# Reshaping a nanobody against a Thiomicrospira isomerase, swap by swap

A tryptophan set in a helix stands out among the isoleucines, lysines and small loop residues of this binding site. It belongs to the target, 1-(5-phosphoribosyl)-5-((5-phosphoribosylamino)methylideneamino)imidazole-4-carboxamide isomerase from Thiomicrospira, shown here as what may be a single domain.

Target sequence: MSSMPVVTDIKIKQKSCLLVASFNTGEVFEYSFEYLRVFSPSAEVTGHTPDQAVLQLNKQKVNIEGIVPVGNYAIQIHFNDGHNSGIYSWDTLYSLGKNYQTNWQDYLAKVAKIAQSKVENKQGQTP

Starting nanobody sequence: EVQLVESGGGLVEAGGSLRLSCVASGLGFAKVSYAWFRQVPGQEREFVSHISWLGDRTYYADSVKGRFTISRDNAKNAMYLQMNELKPDDTAVYYCAAWVLRPLSPDVLELRRFWGQGTQVTVSS

Structure prediction before any mutation:
């Protein structure tokens, strides 16, 4: 069993809308508020199984209103859209940081698919 | 400056109860979450319990769930840990912790954790 990464520092860059987490591995990850909101590990977002995940749209302007530690190894993030049920363990934050590129491209592909579906619906209806 | 002062520790027989208090100063109107940790010499501090800034969410380590209750009184800037059905394994120094988002610069906030000095709880068999 490998040791789990541990967050050593958390900063909020307000103008850039970034949460910056430093880990005991020496790694430093920046998470946009949108990214954290879209990939919130709450049941509202992920559902109870991966197949139940709910695509989060229109989160480009969300802000973080608060960060509340949960135990020794997690934080709860409170967003200004009222979402506060996401508990981000250090393991979750590390995974989100390491997998940013893959997660974000997957999200953008899902968003693009919805936008294409809306265009096809408008073409099938007299615009 | 944020300061946390614990009290209420002591010696108690197994099965007994104690109530710990943590009083914070220097908070102003900051939103704070509180936690209790405990430490046995030679070991890392162990999470015990956490309460959100509104008090609407509480969390407990499995080892204390059902026996310990965390609460807060925001008017007094105080947090409490009611400890029932105490066991010798609960013997430790108990620390209050508070988490506060504080300005590091005009644009940057830093999540800072503050600790109290600790209060000894000793549970005899």
């Amino acid at each position: 069993m490998s040791s789990m990464p541990v967050v050593t520092d958390i900063k909020i860059k307000q103008k850039s809308c970034l949460l910056v987490a430093s880990f005991n591995t020496g790694e430093v990850f920046e998470y946009s508020f949108e990214y954290l909101r879209v990939f919130s590990p709450s049941a509202e977002v992920t559902g109870h199984t991966p197949d139940q995940a709910v695509l989060q749209l229109n989160k480009q302007k969300v802000n973080i209103e608060g960060i509340v530690p949960v135990g020794n190894y997690a934080i709860q993030i409170h967003f200004n859209d009222g979402h506060n049920s996401g508990i981000y363990s250090w393991d979750t934050l590390y995974s989100l940081g390491k997998n940013y590129q893959t997660n974000w491209q997957d999200y953008l592909a899902k968003v693009a698919k919805i936008a294409q579906s809306k265009v096809e619906n408008k073409q099938g209806q007299t615009p | 400056e944020v300061q946390l002062v614990e009290s209420g520790g002591g010696l108690v027989e197994a099965g007994g109860s104690l109530r710990l208090s943590c009083v914070a100063s220097g908070l102003g109107f900051a939103k704070v979450s509180y936690a209790w940790f405990r430490q046995v010499p030679g070991q890392e501090r162990e999470f015990v319990s956490h309460i959100s800034w509104l008090g609407d969410r509480t969390y407990y380590a499995d080892s204390v769930k059902g026996r310990f209750t965390i609460s807060r009184d925001n008017a007094k800037n105080a947090m409490y840990l009611q400890m029932n059905e105490l066991k010798p394994d609960d013997t430790a120094v108990y620390y209050c912790a508070a988490w506060v988002l504080r300005p590091l610069s005009p644009d940057v906030l830093e999540l800072r954790r503050f600790w109290g000095q600790g209060t000894q709880v000793t549970v005899s068999s």

Every complex here is a computed model, and every outcome a prediction rather than a measurement. Numbering is sequential along each chain and follows no antibody scheme.

At the start, the binder's CDR3 loop lies along a target strand. Binder Asp107, Leu109 and Leu111 form backbone hydrogen bonds with target Gln14, Ile12 and Ile10, respectively. Binder His50 and Trp99 rest against target Pro69, while the binder's framework residues Phe47 and Phe37 meet target Gly71 and Asn72. Each design is made from, and compared with, the template, meaning the best design so far.

## Design 1: L111P

Following L111P, the target is predicted to be bound less well than by the template. Binder Leu111 pairs with the backbone of target Ile10 and nestles against target Ile10 and Ile67. The variant cannot be placed reliably, plausibly because proline lacks both a backbone NH and leucine's reach. The template stays.

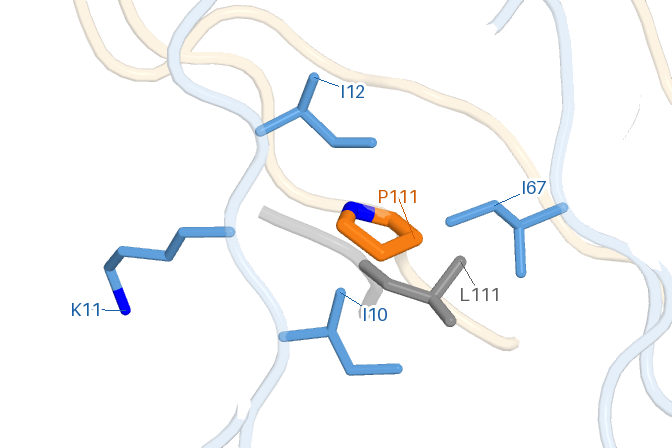
L111P beside target Ile10, Lys11, Ile12 and Ile67, with the old side chain gray, the new one orange and target residues blue. Throughout, dashed lines are the polar contacts of just the one model drawn; the description keeps to bonds found in a majority of the models.

## Design 2: W53N + V108L

If the binder receives W53N + V108L, it is expected to bind about as strongly. In CDR2, Trp53 only grazes target Val68, and asparagine finds no lasting contact. Binder Leu108 keeps valine's contact with target Lys11 and also reaches Lys13. A small loss and gain may cancel, or neither swap may matter much. Neither is kept.

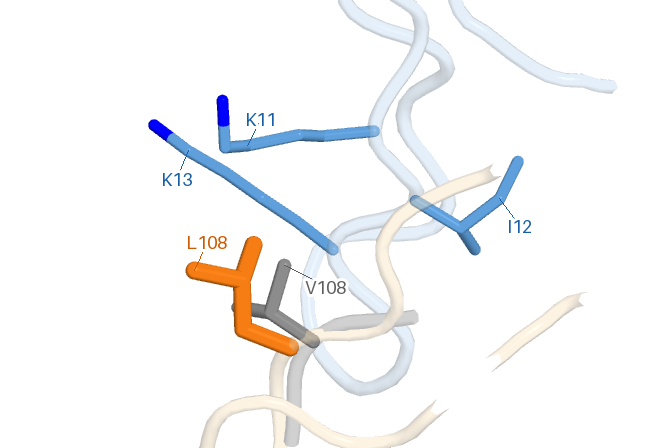
V108L with target Lys11, Ile12 and Lys13.

## Design 3: R57G + D107P

The R57G + D107P variant's predicted affinity sinks far below the template's. Binder Arg57 merely brushes target Gln76 and Asn84, whereas binder Asp107 hydrogen-bonds to target Gln14 and the backbone of Lys15. No dependable complex emerges. Disrupting those bonds is the likelier cause, though the swaps are not tested separately. Both are dropped.

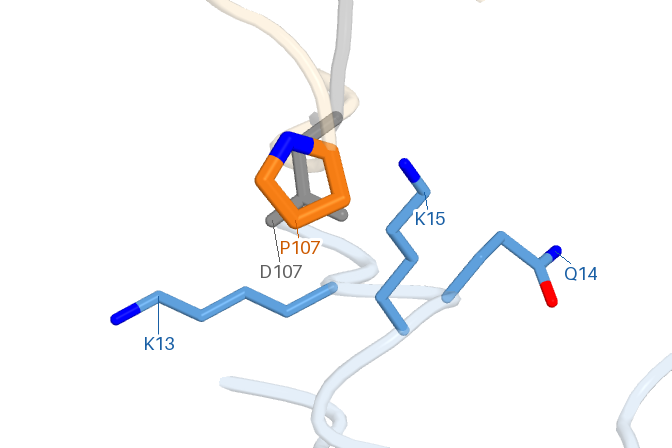
D107P near target Lys13, Gln14 and Lys15.

## Design 4: S33R

After S33R, modelled binding is about as good as the template's. In CDR1, Ser33 scarcely reaches target Val68 and Pro69. The longer arginine lies against target Gly66 and Val68 and hydrogen-bonds to target His78. The cost of immobilizing a flexible, well-hydrated side chain may offset these contacts. Serine stays.

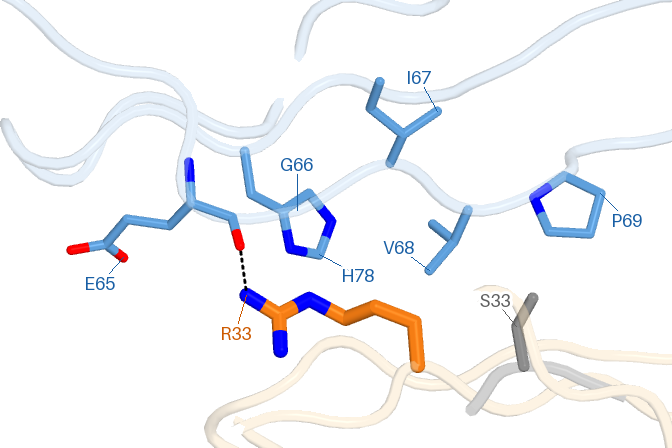
S33R with target Gly66, Val68, Pro69 and His78.

## Design 5: L111E

With L111E, the binder is predicted to hold the target less strongly. A carboxylate replaces the leucine that sits against target Ile10 and Ile67, and the binding position becomes uncertain. Glutamate retains a backbone NH, so the trouble is probably a charge facing a hydrophobic patch. The swap is discarded.

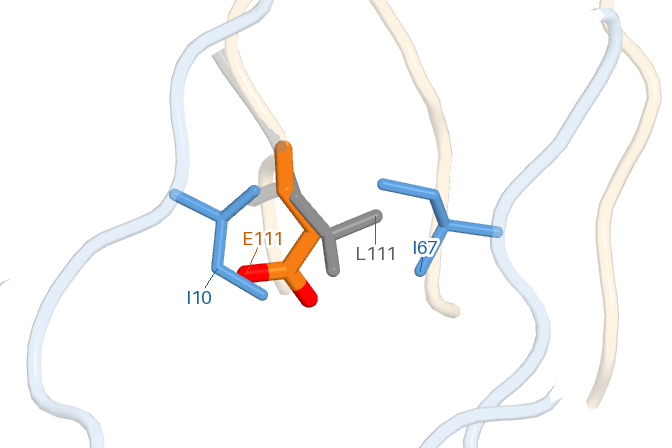
L111E beside target Ile10 and Ile67.

## Design 6: L109P

The L109P variant's computed affinity falls far below the template's. Binder Leu109 bonds backbone to backbone with target Ile12, midway along the paired stretch, and leans on target Gln14. Proline leaves no convincing bound arrangement, probably because its ring removes the NH and restricts the backbone shape needed for strand pairing. The template is unchanged.

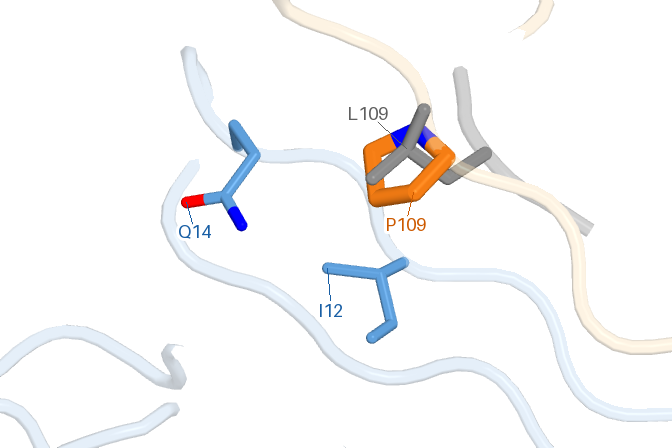
L109P with target Ile12 and Gln14.

## Design 7: D107V + V108R

Following D107V + V108R, predicted binding is far weaker than the template's. The variant has no trustworthy placement. Valine cannot reproduce the hydrogen bond from binder Asp107's side chain to the backbone of target Lys15, and arginine would put positive charge where binder Val108 meets target Lys11. Either could be responsible, and neither is retained.

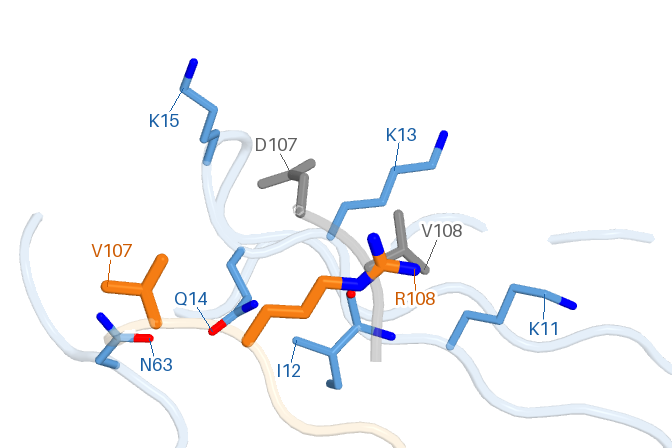
D107V + V108R laid onto the template's pose, near target Lys11, Lys13, Gln14 and Lys15.

## Design 8: L104P

If L104P is introduced, the binder is expected to bind far less strongly. Binder Leu104 rests against target Lys11, and with proline the complex is no longer well defined. That contact alone hardly explains so large a drop, so proline may also distort CDR3 ahead of the paired stretch. Leucine remains.

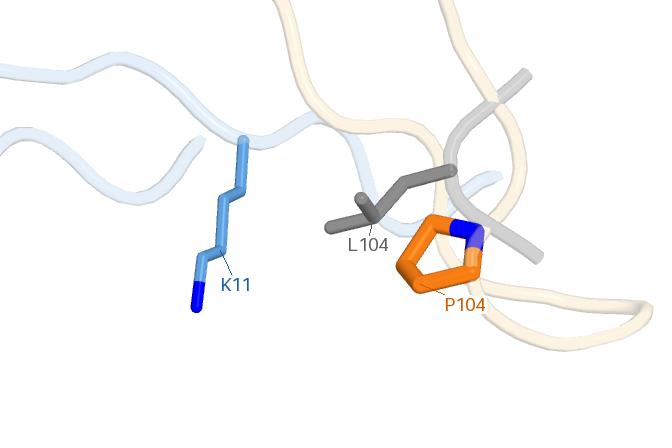
L104P next to target Lys11.

## Design 9: Y59H + L109P

The modelled affinity of Y59H + L109P lies far below the template's. Binder Tyr59 only skims target Gln76, while binder Leu109 pairs with target Ile12. The variant cannot be positioned with confidence. L109P alone suffices for such a loss in design 6, so little can be learned about the histidine. Both swaps are set aside.

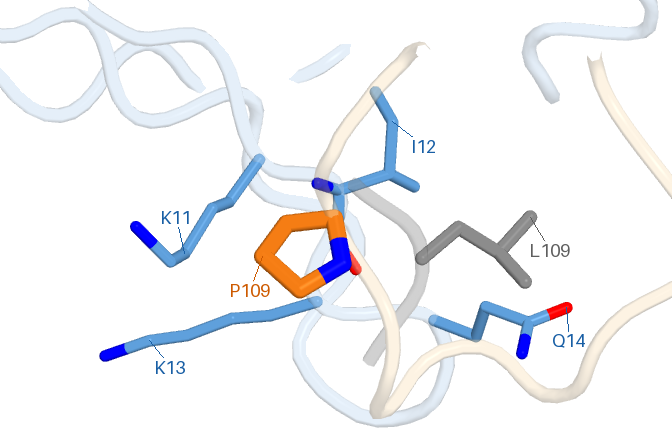
L109P laid onto the template's pose, beside target Lys11, Ile12, Lys13 and Gln14.

## Design 10: L109T

Following L109T, the target is predicted to be bound better than by the template. Threonine keeps the backbone bond to target Ile12 but gives up leucine's contact with target Gln14. The binder shifts, bringing its Phe47, His50 and Trp53 against target Asn72, Gly71 and Val68, respectively. Threonine's preference for extended strands may help, as may the new seating. This design becomes the template.

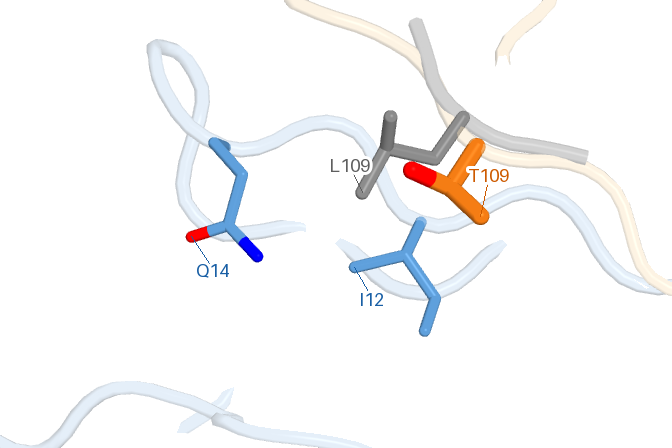
L109T with target Ile12 and Gln14.

## Design 11: V108Y

Given V108Y, the binder is expected to attach far less strongly. In the current template, binder Val108 touches target Lys11 and Lys13, but with tyrosine no reliable complex forms in the model. Since leucine is tolerated in design 2, the position may accept modest aliphatic groups yet lack room for a rigid ring. Valine stays.

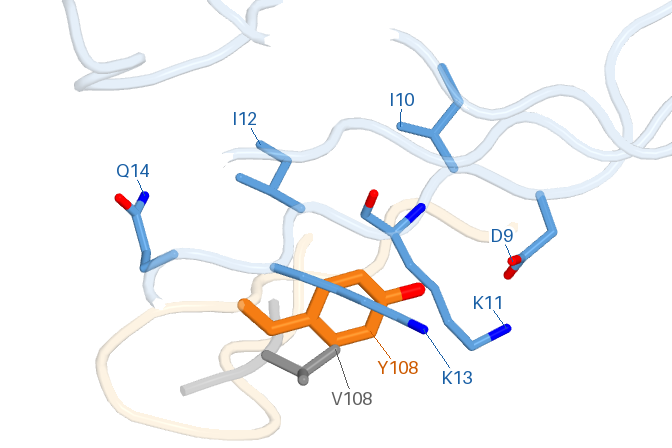
V108Y laid onto the template's pose, along target Asp9 through Gln14.

## Design 12: L101I + R113I

The L101I + R113I variant's predicted affinity drops below the template's. Binder Leu101 sits against target Ile67, which isoleucine only grazes. Binder Ile113 reaches target Trp90, replacing arginine's faint contacts with target Thr8 and Asn72. Elsewhere, binder Phe47, Trp53 and Leu111 lose their packing against target Asn72, Pro69 and Ile10, respectively. These losses seem to outweigh the gain, though neither swap can be singled out. Neither carries forward.

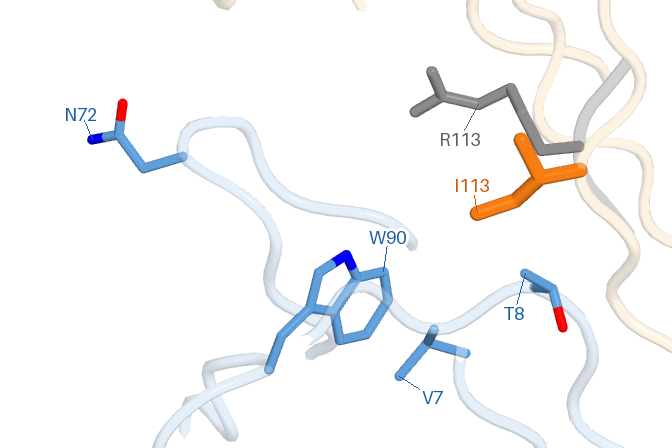
R113I with target Val7, Thr8, Asn72 and Trp90.

## Design 13: L111V

After L111V, computed binding is far weaker than the template's. Binder Leu111 now fits among target Ile10, Ile67 and Pro69, whereas the valine variant finds no clear placement. Valine is hydrophobic too, but it is shorter and branches nearer the backbone, which suggests that this patch also demands reach and shape. Leucine is retained.

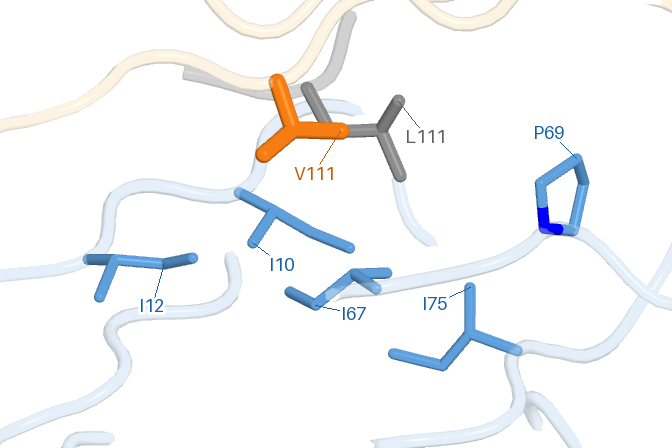
L111V among target Ile10, Ile12, Ile67, Pro69 and Ile75.

## Design 14: Y59E + W99R

If the binder takes Y59E + W99R, it is predicted to bind more strongly. Binder Trp99 lies against target Val7, Pro69 and Trp90. Arginine keeps the Trp90 contact, as suits a cation beside an aromatic ring, and hydrogen-bonds to the backbone of target Val7. Binder Arg113 also settles against target Thr8.

Binder position 59 stays peripheral, brushing target Val70 and Gly71 as tyrosine, and Gly71 and Asn72 as glutamate. The contacts point toward Arg99, but no design isolates it. Both swaps enter the template.

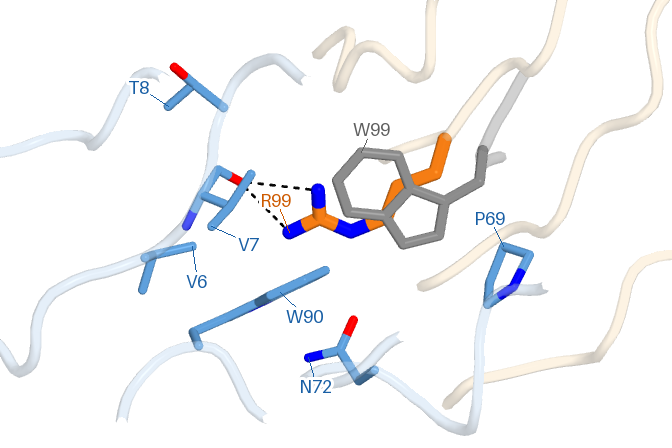
W99R with target Val7, Thr8, Pro69, Asn72 and Trp90.

## Design 15: P103R

The P103R variant's expected affinity rises above the template's. Neither proline nor arginine at this CDR3 position touches the target consistently, so direct contacts do not explain the gain. Binder Arg99 does acquire a hydrogen bond to target Asn72, perhaps because removing proline lets the loop adjust. The swap joins the template.

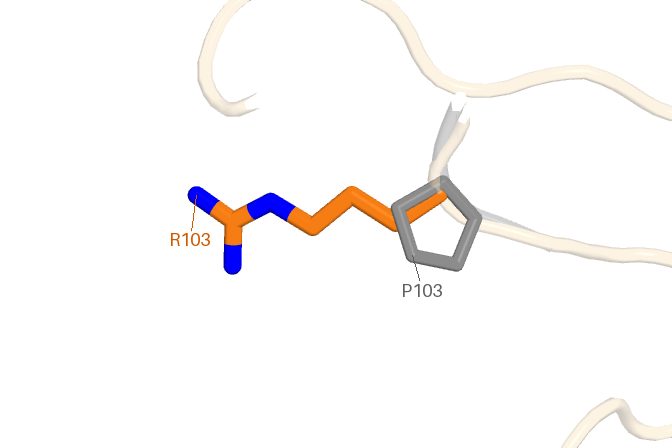
P103R, with no target residue close enough to be drawn.

## Design 16: R112L

Following R112L, the target is predicted to be held less well than by the template. Binder Arg112 lightly touches target Thr8 and Asp9, and leucine makes closer contact with that aspartate. However, the swap removes a positive charge that may ease repulsion between target Asp9 and binder Glu110. Arginine stays.

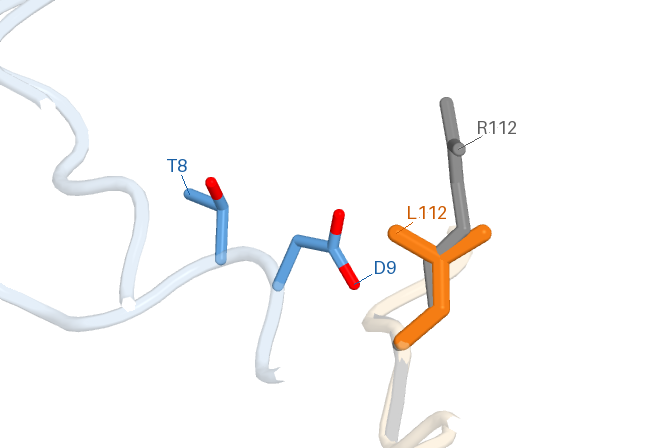
R112L beside target Thr8 and Asp9.

## Design 17: H50N

With H50N, the binder is expected to bind less strongly. Binder His50 now hydrogen-bonds to the backbone of target Gly71 and rests against Gly71 and Asn72. Asparagine keeps only the packing against Gly71. Binder Arg99 also loses its bond to target Asn72, and binder Arg113 its packing against target Thr8, suggesting that the histidine ring helps seat the wider interface. The swap is rejected.

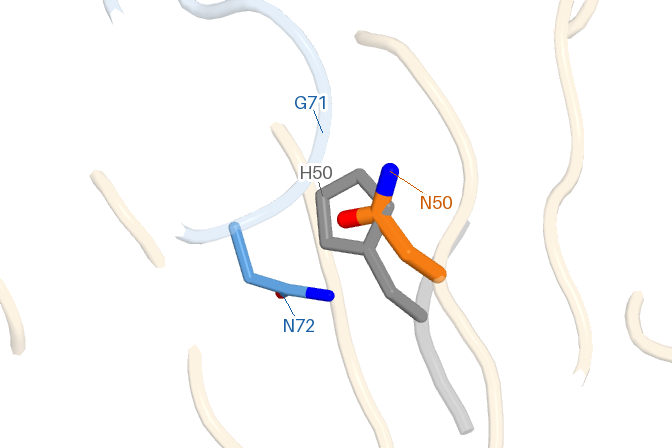
H50N with target Gly71 and Asn72.

## Design 18: T109D

The T109D variant's predicted affinity stays about level with the template's. Aspartate preserves threonine's backbone bond to target Ile12, and binder Val108 picks up contact with target Lys13. Aspartate does not favor strands, so strand preference alone is unlikely to explain this position. A small polar side chain on a backbone that can still pair may be enough. Threonine remains.

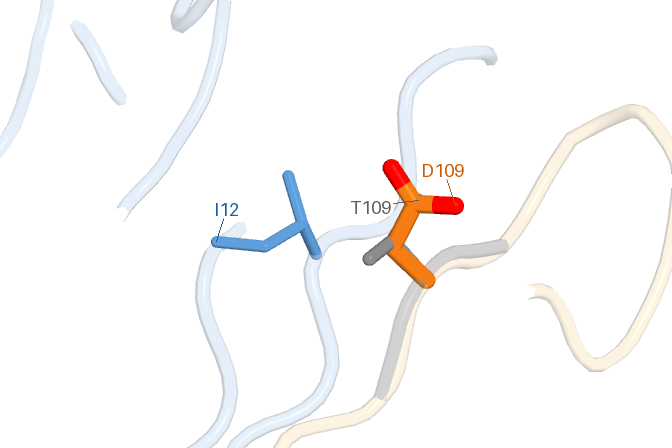
T109D next to target Ile12.

## The resulting nanobody

Design 15 is the best overall. It carries Y59E + W99R + P103R + L109T, has a confidently modelled interface, and is predicted to bind far better than the starting nanobody.

Final sequence: EVQLVESGGGLVEAGGSLRLSCVASGLGFAKVSYAWFRQVPGQEREFVSHISWLGDRTEYADSVKGRFTISRDNAKNAMYLQMNELKPDDTAVYYCAARVLRRLSPDVTELRRFWGQGTQVTVSS

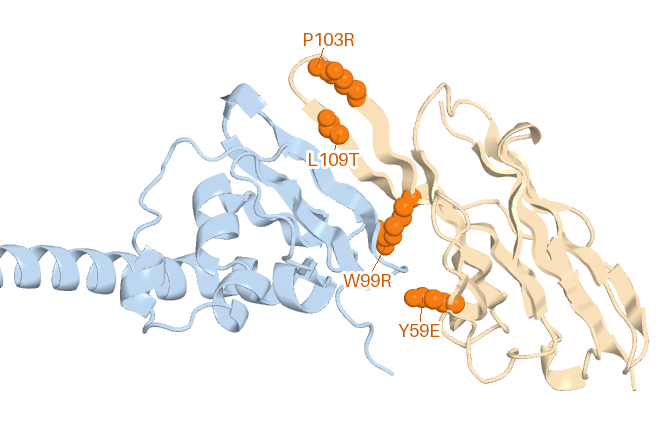
The whole final complex, with the target pale blue, the binder pale orange and side chains that differ from the start shown as orange spheres.

## What this target wants from a binder

The predictions favor a CDR3 that pairs with the target's backbone, joining binder Asp107, Thr109, Leu111 and Arg113 to target Gln14, Ile12, Ile10 and Thr8. Along this binder stretch, they favor a modest aliphatic side chain at 108, a small polar one at 109, leucine at 111 against target Ile67 and Pro69, and arginine at 112 near target Asp9. Binder Asp107 adds side-chain hydrogen bonds, and binder Glu110 forms a salt bridge with target Lys11.

Around that core, the best model keeps binder His50 on target Gly71 and Asn72, with hydrophobic support from binder Phe37, Trp53 and Leu101. Binder Arg99, introduced alongside Glu59, links target Val7, Asn72 and Trp90. At binder position 103, arginine is favored over proline despite making no steady contact.

The predictions argue against proline at binder positions 104, 109 and 111, tyrosine at 108, glutamate or valine at 111, leucine at 112 and asparagine at 50. Replacing binder Asp107 also looks risky, though that evidence comes only from paired swaps.